Nanobody variants against the Fe-S protein YdhL

The target is the Fe-S protein YdhL (DUF1289 family) from Comamonadaceae, possibly a single domain of it: MTEQVDKPVELPVASPAPLAARTKQVRVTGAFAADYADIVPSPCVSLCKMNADRSHCIGCYRSIDEIRAWSKADTAERQQIWLQALGRAGLGTNGRPLLPTV

The starting binder is a nanobody (VHH): DVQLVESGGGLVQAGGSLRLSCAASGFTSRIIGMFWGRQAPGKGREWVSGISASGKDTYYASSVKGRFTISRDNAKNTLYLQMNNLKPEDTALYYCATIALVKPAVLELYSYWGQGTQVTVSS

Here is the predicted structure of the unmutated complex.
Amino acid sequence: MTEQVDKPVELPVASPAPLAARTKQVRVTGAFAADYADIVPSPCVSLCKMNADRSHCIGCYRSIDEIRAWSKADTAERQQIWLQALGRAGLGTNGRPLLPTV
Amino acid sequence: DVQLVESGGGLVQAGGSLRLSCAASGFTSRIIGMFWGRQAPGKGREWVSGISASGKDTYYASSVKGRFTISRDNAKNTLYLQMNNLKPEDTALYYCATIALVKPAVLELYSYWGQGTQVTVSS
Repeated sequence: MTEQVDKPVELPVASPAPLAARTKQVRVTGAFAADYADIVPSPCVSLCKMNADRSHCIGCYRSIDEIRAWSKADTAERQQIWLQALGRAGLGTNGRPLLPTV
Repeated sequence: DVQLVESGGGLVQAGGSLRLSCAASGFTSRIIGMFWGRQAPGKGREWVSGISASGKDTYYASSVKGRFTISRDNAKNTLYLQMNNLKPEDTALYYCATIALVKPAVLELYSYWGQGTQVTVSS
């Protein structure tokens, strides 16, 4: 029970660099605040290819359903899409890796 | 108190199979995703596989794609890694990780890690 790590530790090869950079850009706008009321910028990094099993985009880590839903999504829904994409990528909303190194 | 406990590691011959489990408990925050990582002796930690909270989306490192399968049982809050056609290069300490939304007001994510389970693949 005593060996859990609350804070992420940077992994040397685990971060998807384009999405990490995009996340930092979007964070500066304030879009990761729950009371944000403006247009949430998308996680798109112009790498519009699905992975081999088509579960998500190789650039932005969104599923096909999330990409299709983006244009109709409200602010909160867009924030939820961001959280799912960051979770798939192992990134925090500061664009840093969440998985620890040893 | 959050706890991640890996099990199912061991010694196996090349070409063999193992199934790793990770039991997650004590989470009061929304889980965003779950992951397996590994660290071979004298090397840095490597991403192996990840899965979304719903279990709908999975992804794999190129070195394990086609041989490893990640899955989860939401009712048991348990993550699995089925490892087939194991190679000596797969020898490592395997870690389970969970990413949770711990401060929803600022969309803050944290990761939690287990201590790992050793997998040793002999020739």

Residues are numbered sequentially along each chain, not by an antibody scheme. The site includes a target helix bearing Q79, Q80, L83, L86, G87 and R88, the following loop through L98, L99 and P100, and other loops around F32 and H56. The nanobody meets it with all three CDRs and some framework residues.

Nothing here is measured in a lab: the structures are computed, and each effect is judged from the predicted interface. Every trial is compared with the reference, the best design so far, which at first is the starting binder.

Trial 1 is Y112L in CDR3, and predicted affinity falls. The tyrosine has no steady contact with the target, yet the leucine variant cannot be placed with confidence. The contacts do not explain this, though the ring may help support the CDR3 loop. The reference is unchanged.

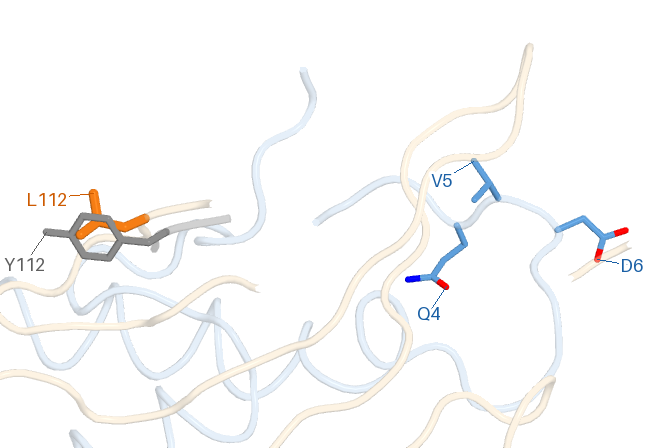
Y112L near target Q4, V5 and D6, with the old side chain in gray, the new one in orange and target residues in blue. Only one of the repeated predictions is pictured each time, with dashes for its possible hydrogen bonds; only those that persist from model to model count as bonds in the text.

Trial 2, L101W in CDR3, is predicted to be harmful. The leucine rests against L83 on the target helix, whereas the tryptophan variant has no reliable pose. Both side chains are hydrophobic, so the bulk of the indole is the likelier problem. L101 stays.

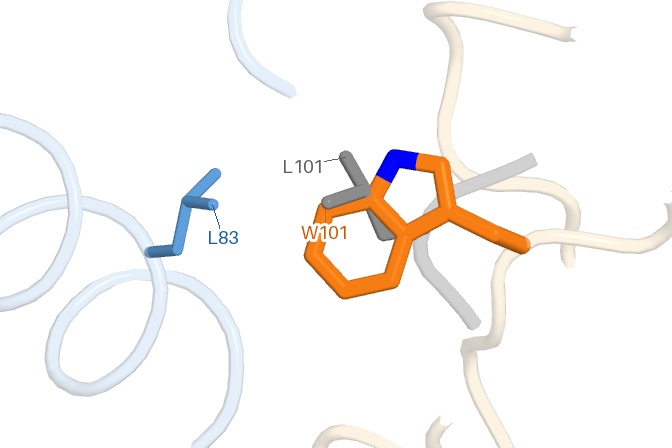
L101W beside target L83, with the variant laid onto the earlier design's pose.

Trial 3, G33M in CDR1, is expected to give a stronger binder. Glycine makes no lasting contact, while methionine lies against target G87 and R88. The pose shifts, and binder E108 gains a salt bridge to target R27 and a hydrogen bond to target T93. A glycine in a helix, like G87, leaves room on the surface, and a flexible nonpolar side chain plausibly fills it, although the new polar contacts may also contribute. G33M enters the reference.

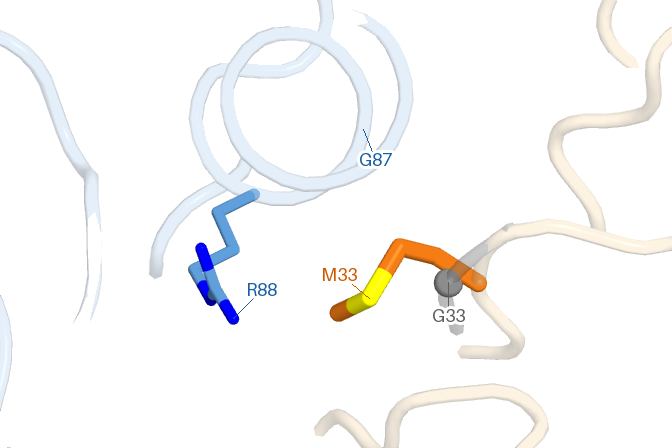
G33M with target G87 and R88.

Trial 4 combines S52T+L109W, in CDR2 and CDR3, and the modelled interaction gets much weaker. In the reference, S52 only grazes target Q84, while L109 nestles among target L83, L86 and G92. The variant has no dependable placement. Crowding by tryptophan where the target helix meets its loop is a reasonable guess, but the two replacements are not tested separately. Neither is kept.

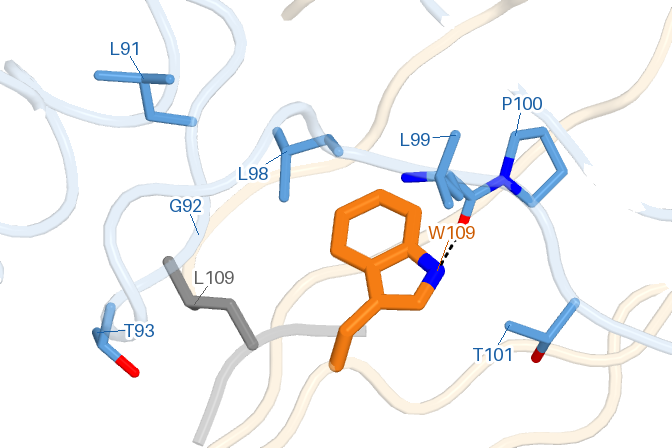
L109W with the target loop from L91 to T101, including G92 and L98.

Trial 5 is Y110P in CDR3, and predicted affinity falls sharply. The tyrosine merely brushes target L98, so little direct contact is at stake, yet the pose becomes uncertain with proline. Proline restricts the backbone and lacks an amide hydrogen, which may distort the stretch carrying binder L107 and L109. Y110 is retained.

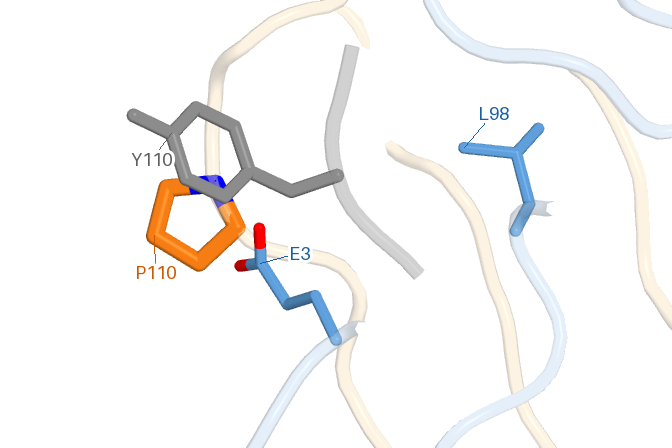
Y110P with target E3 and L98.

Trial 6, D57S+I99L in CDR2 and CDR3, is expected to give a much weaker binder. Serine reduces the salt bridge with target R88 to a hydrogen bond. Leucine at binder position 99 still meets target G87 and L98 but no longer reaches target G90 or L99. Binder I32 also loses target Q84, and binder L109 loses target L86. The missing charge, the altered branching or both could be responsible, and the pair is dropped.

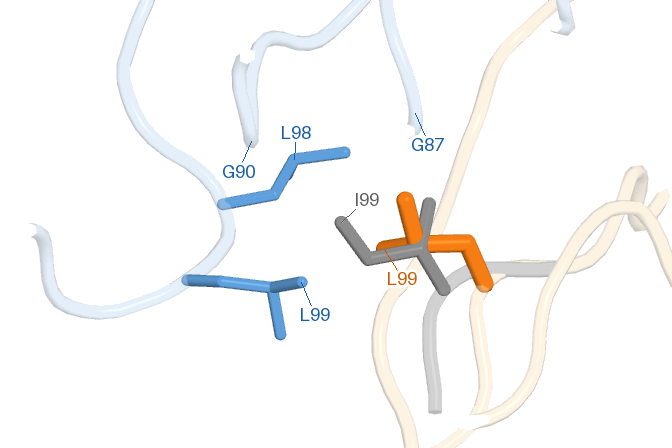
I99L among target G87, G90, L98 and L99.

Trial 7, E108D in CDR3, is predicted to be harmful. Aspartate keeps both the salt bridge to target R27 and the hydrogen bond to target T93, so the contacts offer no explanation. The shorter side chain might reach the same partners with poorer geometry. The reference keeps E108.

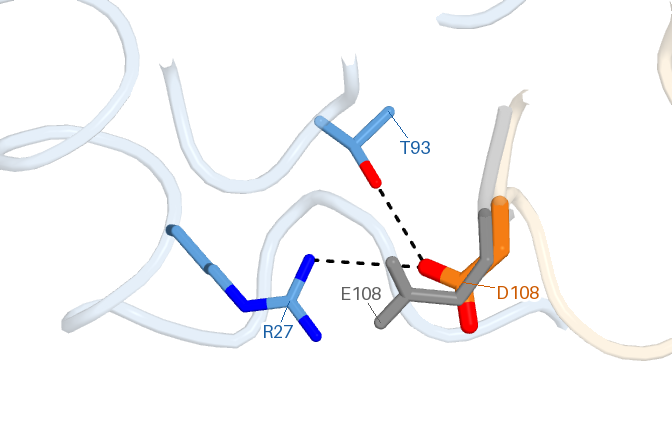
E108D with target R27 and T93.

Trial 8 is Y59L in CDR2, and predicted affinity rises. Tyrosine lies against target H56 and R88 and hydrogen-bonds to the arginine. Leucine keeps only the packing against R88, while framework R45 of the binder gains contact with target P100. The local losses make the result hard to explain from contacts alone, but leucine may fit the nonpolar stem of the arginine more comfortably. Y59L is carried forward with G33M.

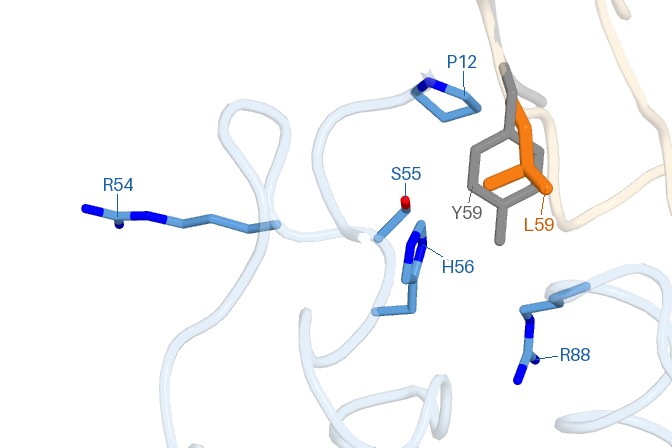
Y59L with target P12, R54, S55, H56 and R88.

Trial 9, A105Y in CDR3, is predicted to be harmless, with no clear gain. Either residue hydrogen-bonds to target A34 backbone to backbone, and the ring adds no steady contact. A close approach of like charges, binder D57 and target E66, disappears without evident benefit. The position seems to work through its main chain, and the reference keeps alanine.

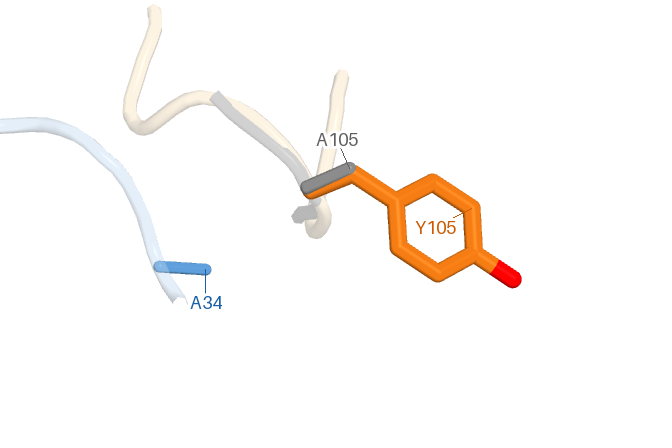
A105Y beside target A34.

Trial 10 is L107I in CDR3, and the modelled interaction gets weaker. Leucine sits against target F32, Q79 and L83, with its backbone hydrogen-bonded to target F32 and T93. Isoleucine preserves all of this and also touches target A34, but binder L109 loses contact with T93. Branching closer to the backbone may nudge the loop out of its best fit. L107 stays.

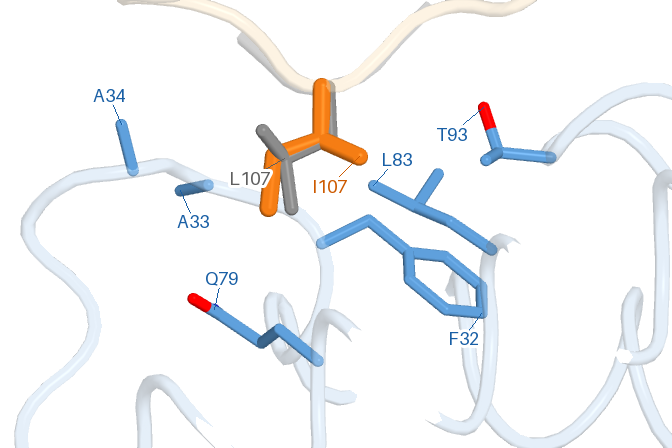
L107I among target F32, A33, A34, Q79, L83 and T93.

Trial 11, L59V in CDR2, is expected to give a weaker binder. Leucine leans on target R88, whereas valine only skims target S55 and H56. Valine is also nonpolar but is probably too short to reach the arginine. The reference retains L59.

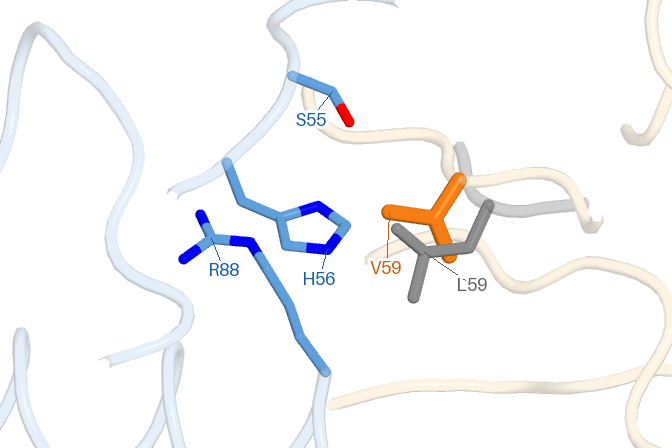
L59V with target S55, H56 and R88.

Trial 12 combines R30K+S111A, in CDR1 and CDR3, and the modelled interaction gets stronger. Lysine hydrogen-bonds to target Q80 as arginine does. Alanine gives up the serine's hydrogen bond to the backbone of target L98 but stays against that residue, which binder L109 now contacts too. Elsewhere, binder I99 loses target G90, binder L107 loses its backbone bond to target F32, and binder E108 loses its salt bridge to target R27. Better nonpolar packing around L98 may outweigh these losses, though neither replacement can be credited alone. Both join the reference.

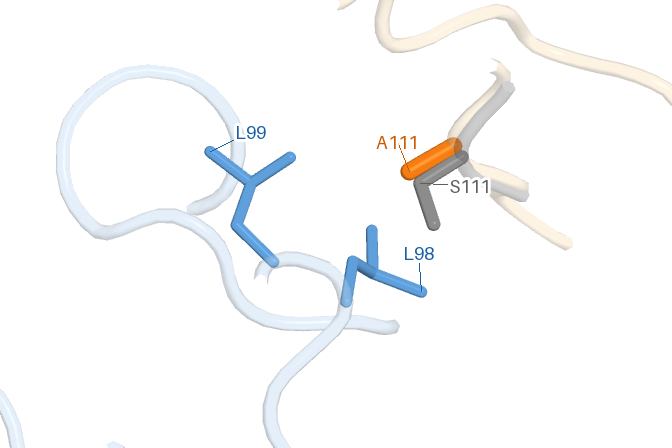
S111A with target L98 and L99.

Trial 13 combines I32M+F35Y, both in CDR1, and predicted affinity falls steeply. Isoleucine touches target L83 and Q84, while methionine touches Q84 and G87. Tyrosine keeps the phenylalanine's contact with target L99 and adds target P100. The pose shifts: binder K30 loses its bond to target Q80, and binder M33 leaves target G87. Binder D57 gains a hydrogen bond to target N51 but trades one acidic target neighbour, E66, for another, D53. CDR1 appears to sit less well on the helix, though either replacement could be the cause. Neither is kept.

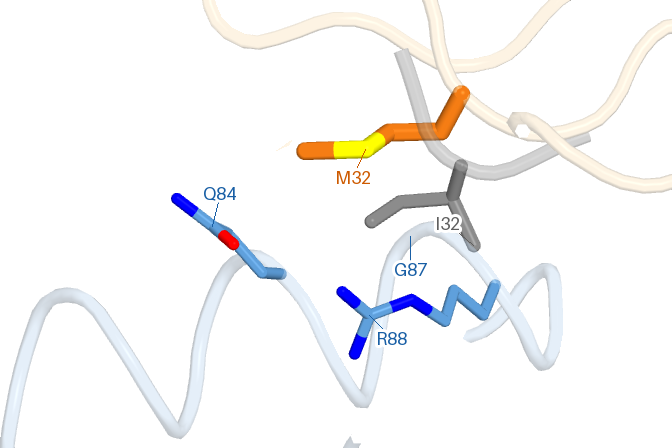
I32M with target Q84, G87 and R88, with the old binder laid onto the new pose.

Trial 14 is A97F in CDR3, and predicted affinity is about unchanged. Alanine hardly reaches target L99. Phenylalanine makes full contact with it, but binder F35 loses its own, so one ring may simply be standing in for another. Binder D57 also gains a hydrogen bond to target H56 and moves clear of target E66, with no net benefit. A97 remains in the reference.

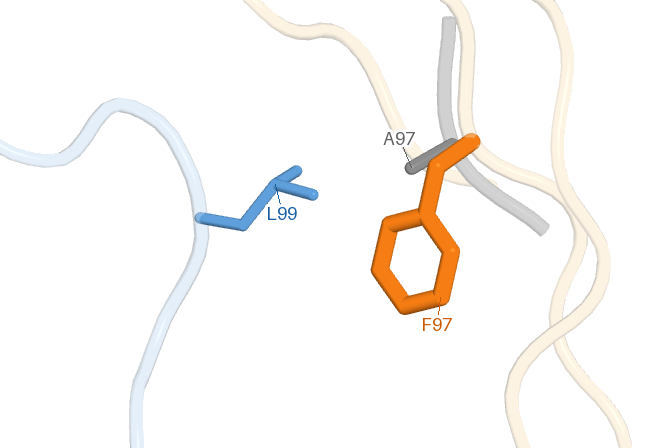
A97F beside target L99.

Trial 15, L107N in CDR3, is predicted to be harmful. Asparagine still touches target F32 and L83, keeps the backbone bond to target T93 and adds a hydrogen bond to the backbone of F32. It loses target Q79, however, and binder L109 loses target G92. Together with L107I, this suggests that the site favors both the shape and the nonpolar character of leucine, which is retained.

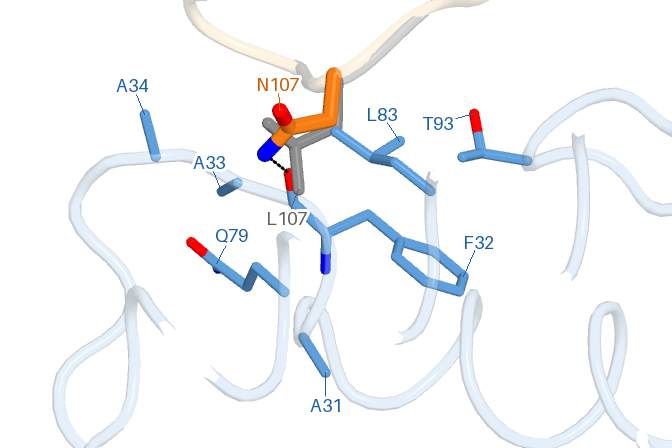
L107N with target A31 to A34, Q79, L83 and T93.

Trial 16, I32Q in CDR1, is expected to give a far weaker binder. Isoleucine lies along target L83 and Q84, and with glutamine no trustworthy pose emerges. A flexible polar side chain is probably a poor substitute for a compact hydrophobic one on this face of the helix. I32 stays.

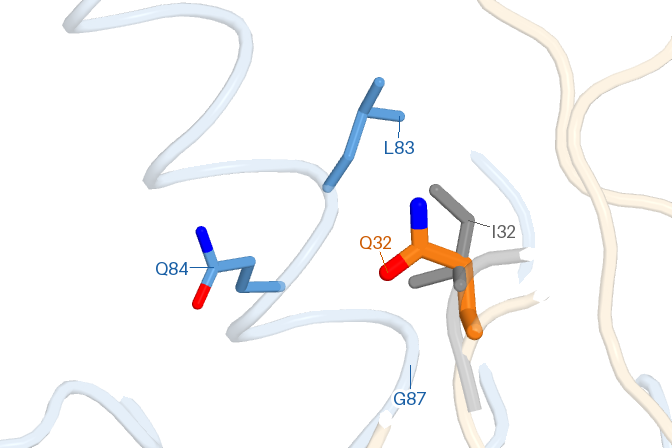
I32Q with target L83, Q84 and G87.

Trial 17 is A105V in CDR3, and the modelled interaction gets weaker. The backbone bond to target A34 survives. Binder L107 regains its backbone bond to target F32, and binder E108 its salt bridge to target R27, but binder I99 loses target G87 and binder L109 loses target L98. Since the larger tyrosine is tolerated in trial 9, size is an unlikely cause; valine's branching next to the backbone may instead bend the loop at the expense of packing. The replacement is dropped.

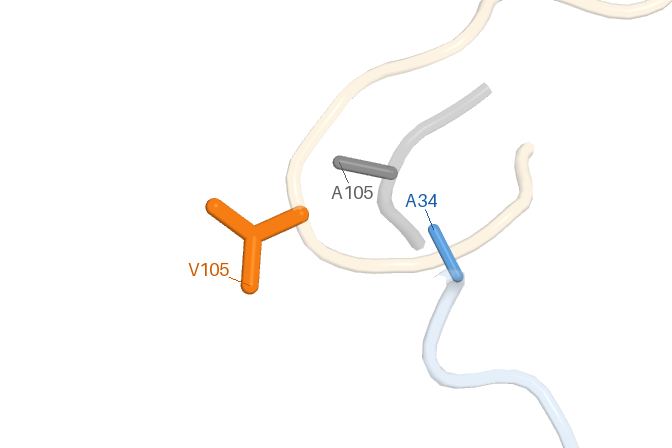
A105V beside target A34.

Trial 18 combines M33L+L59H, in CDR1 and CDR2, and predicted affinity falls. Leucine at position 33 meets target G87 and R88, as methionine does. At position 59, the reference leucine lies against target H56 and R88, whereas histidine touches target S55 and hydrogen-bonds to it and to R88. The pose shifts, breaking the salt bridges from binder D57 to target R88 and from binder K65 to target D53. The new hydrogen bonds may not repay that loss, but the effects of the two replacements cannot be separated. The reference stands.

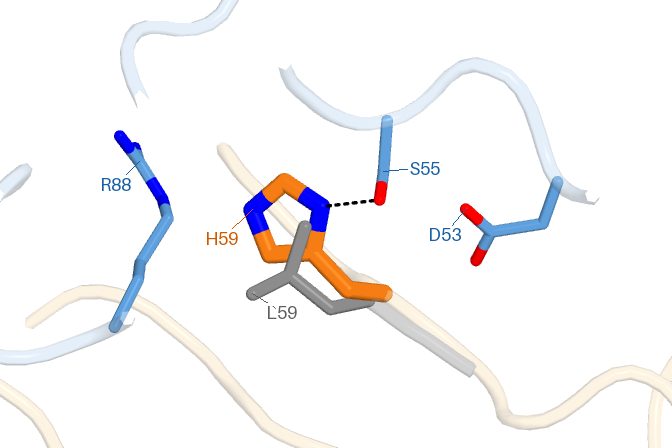
L59H with target D53, S55 and R88, with the old binder laid onto the new pose.

Trial 19, I99S in CDR3, is predicted to be very harmful. Isoleucine spans the target's helix and loop, touching target G87, L98 and L99, while serine makes only glancing contact with G87 and L98. Binder W47 gains contact with target L11 and the salt bridge from binder E108 to target R27 returns, but these do not compensate. The small polar side chain probably leaves a gap in the hydrophobic centre of the interface. I99 is kept.

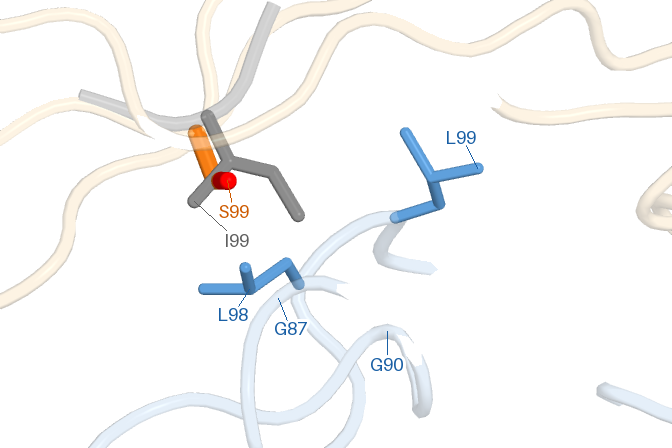
I99S among target G87, G90, L98 and L99.

The best design overall is the reference from trial 12, carrying R30K+G33M+Y59L+S111A. It is expected to be a much stronger binder than the starting design, and its interface is predicted with moderate confidence.

Its sequence is: DVQLVESGGGLVQAGGSLRLSCAASGFTSKIIMMFWGRQAPGKGREWVSGISASGKDTLYASSVKGRFTISRDNAKNTLYLQMNNLKPEDTALYYCATIALVKPAVLELYAYWGQGTQVTVSS

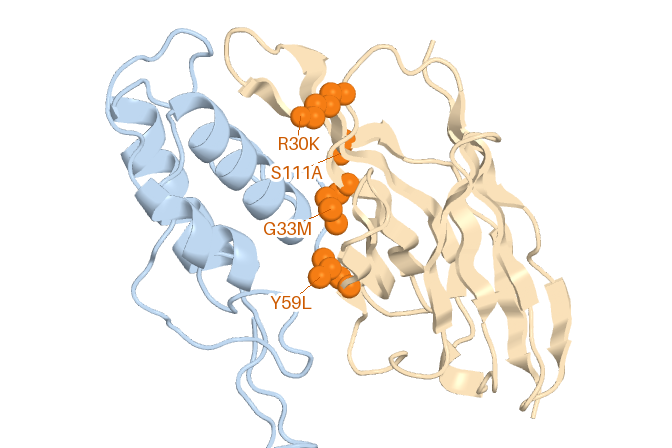
The whole final complex, with the target in pale blue, the binder in pale orange and the side chains that differ from the start as orange spheres.

The predictions favor a binder that covers the target helix from L83 to R88, and the loop around target L98 and L99, with closely fitted nonpolar side chains. In CDR3 that means isoleucine at 99 and leucine at 101, 107 and 109. In CDR1 it means isoleucine at 32 and methionine rather than glycine at 33. Target R88 is best served by leucine at binder position 59, alongside a salt bridge from D57. Lysine at 30 and alanine at 111 are favored as a pair, and the evidence for D57 and L109 likewise comes only from paired replacements.

The predictions disfavor polar side chains at binder positions 32, 99 and 107, tryptophan at 101, shortening L59 or E108, and branching next to the backbone at 105 or 107. They also favor keeping Y110 and Y112, despite their scant contact with the target. Aromatic rings at 97 and 105 are tolerated without gain, and added hydrogen bonds or salt bridges generally fail to make up for lost nonpolar fit.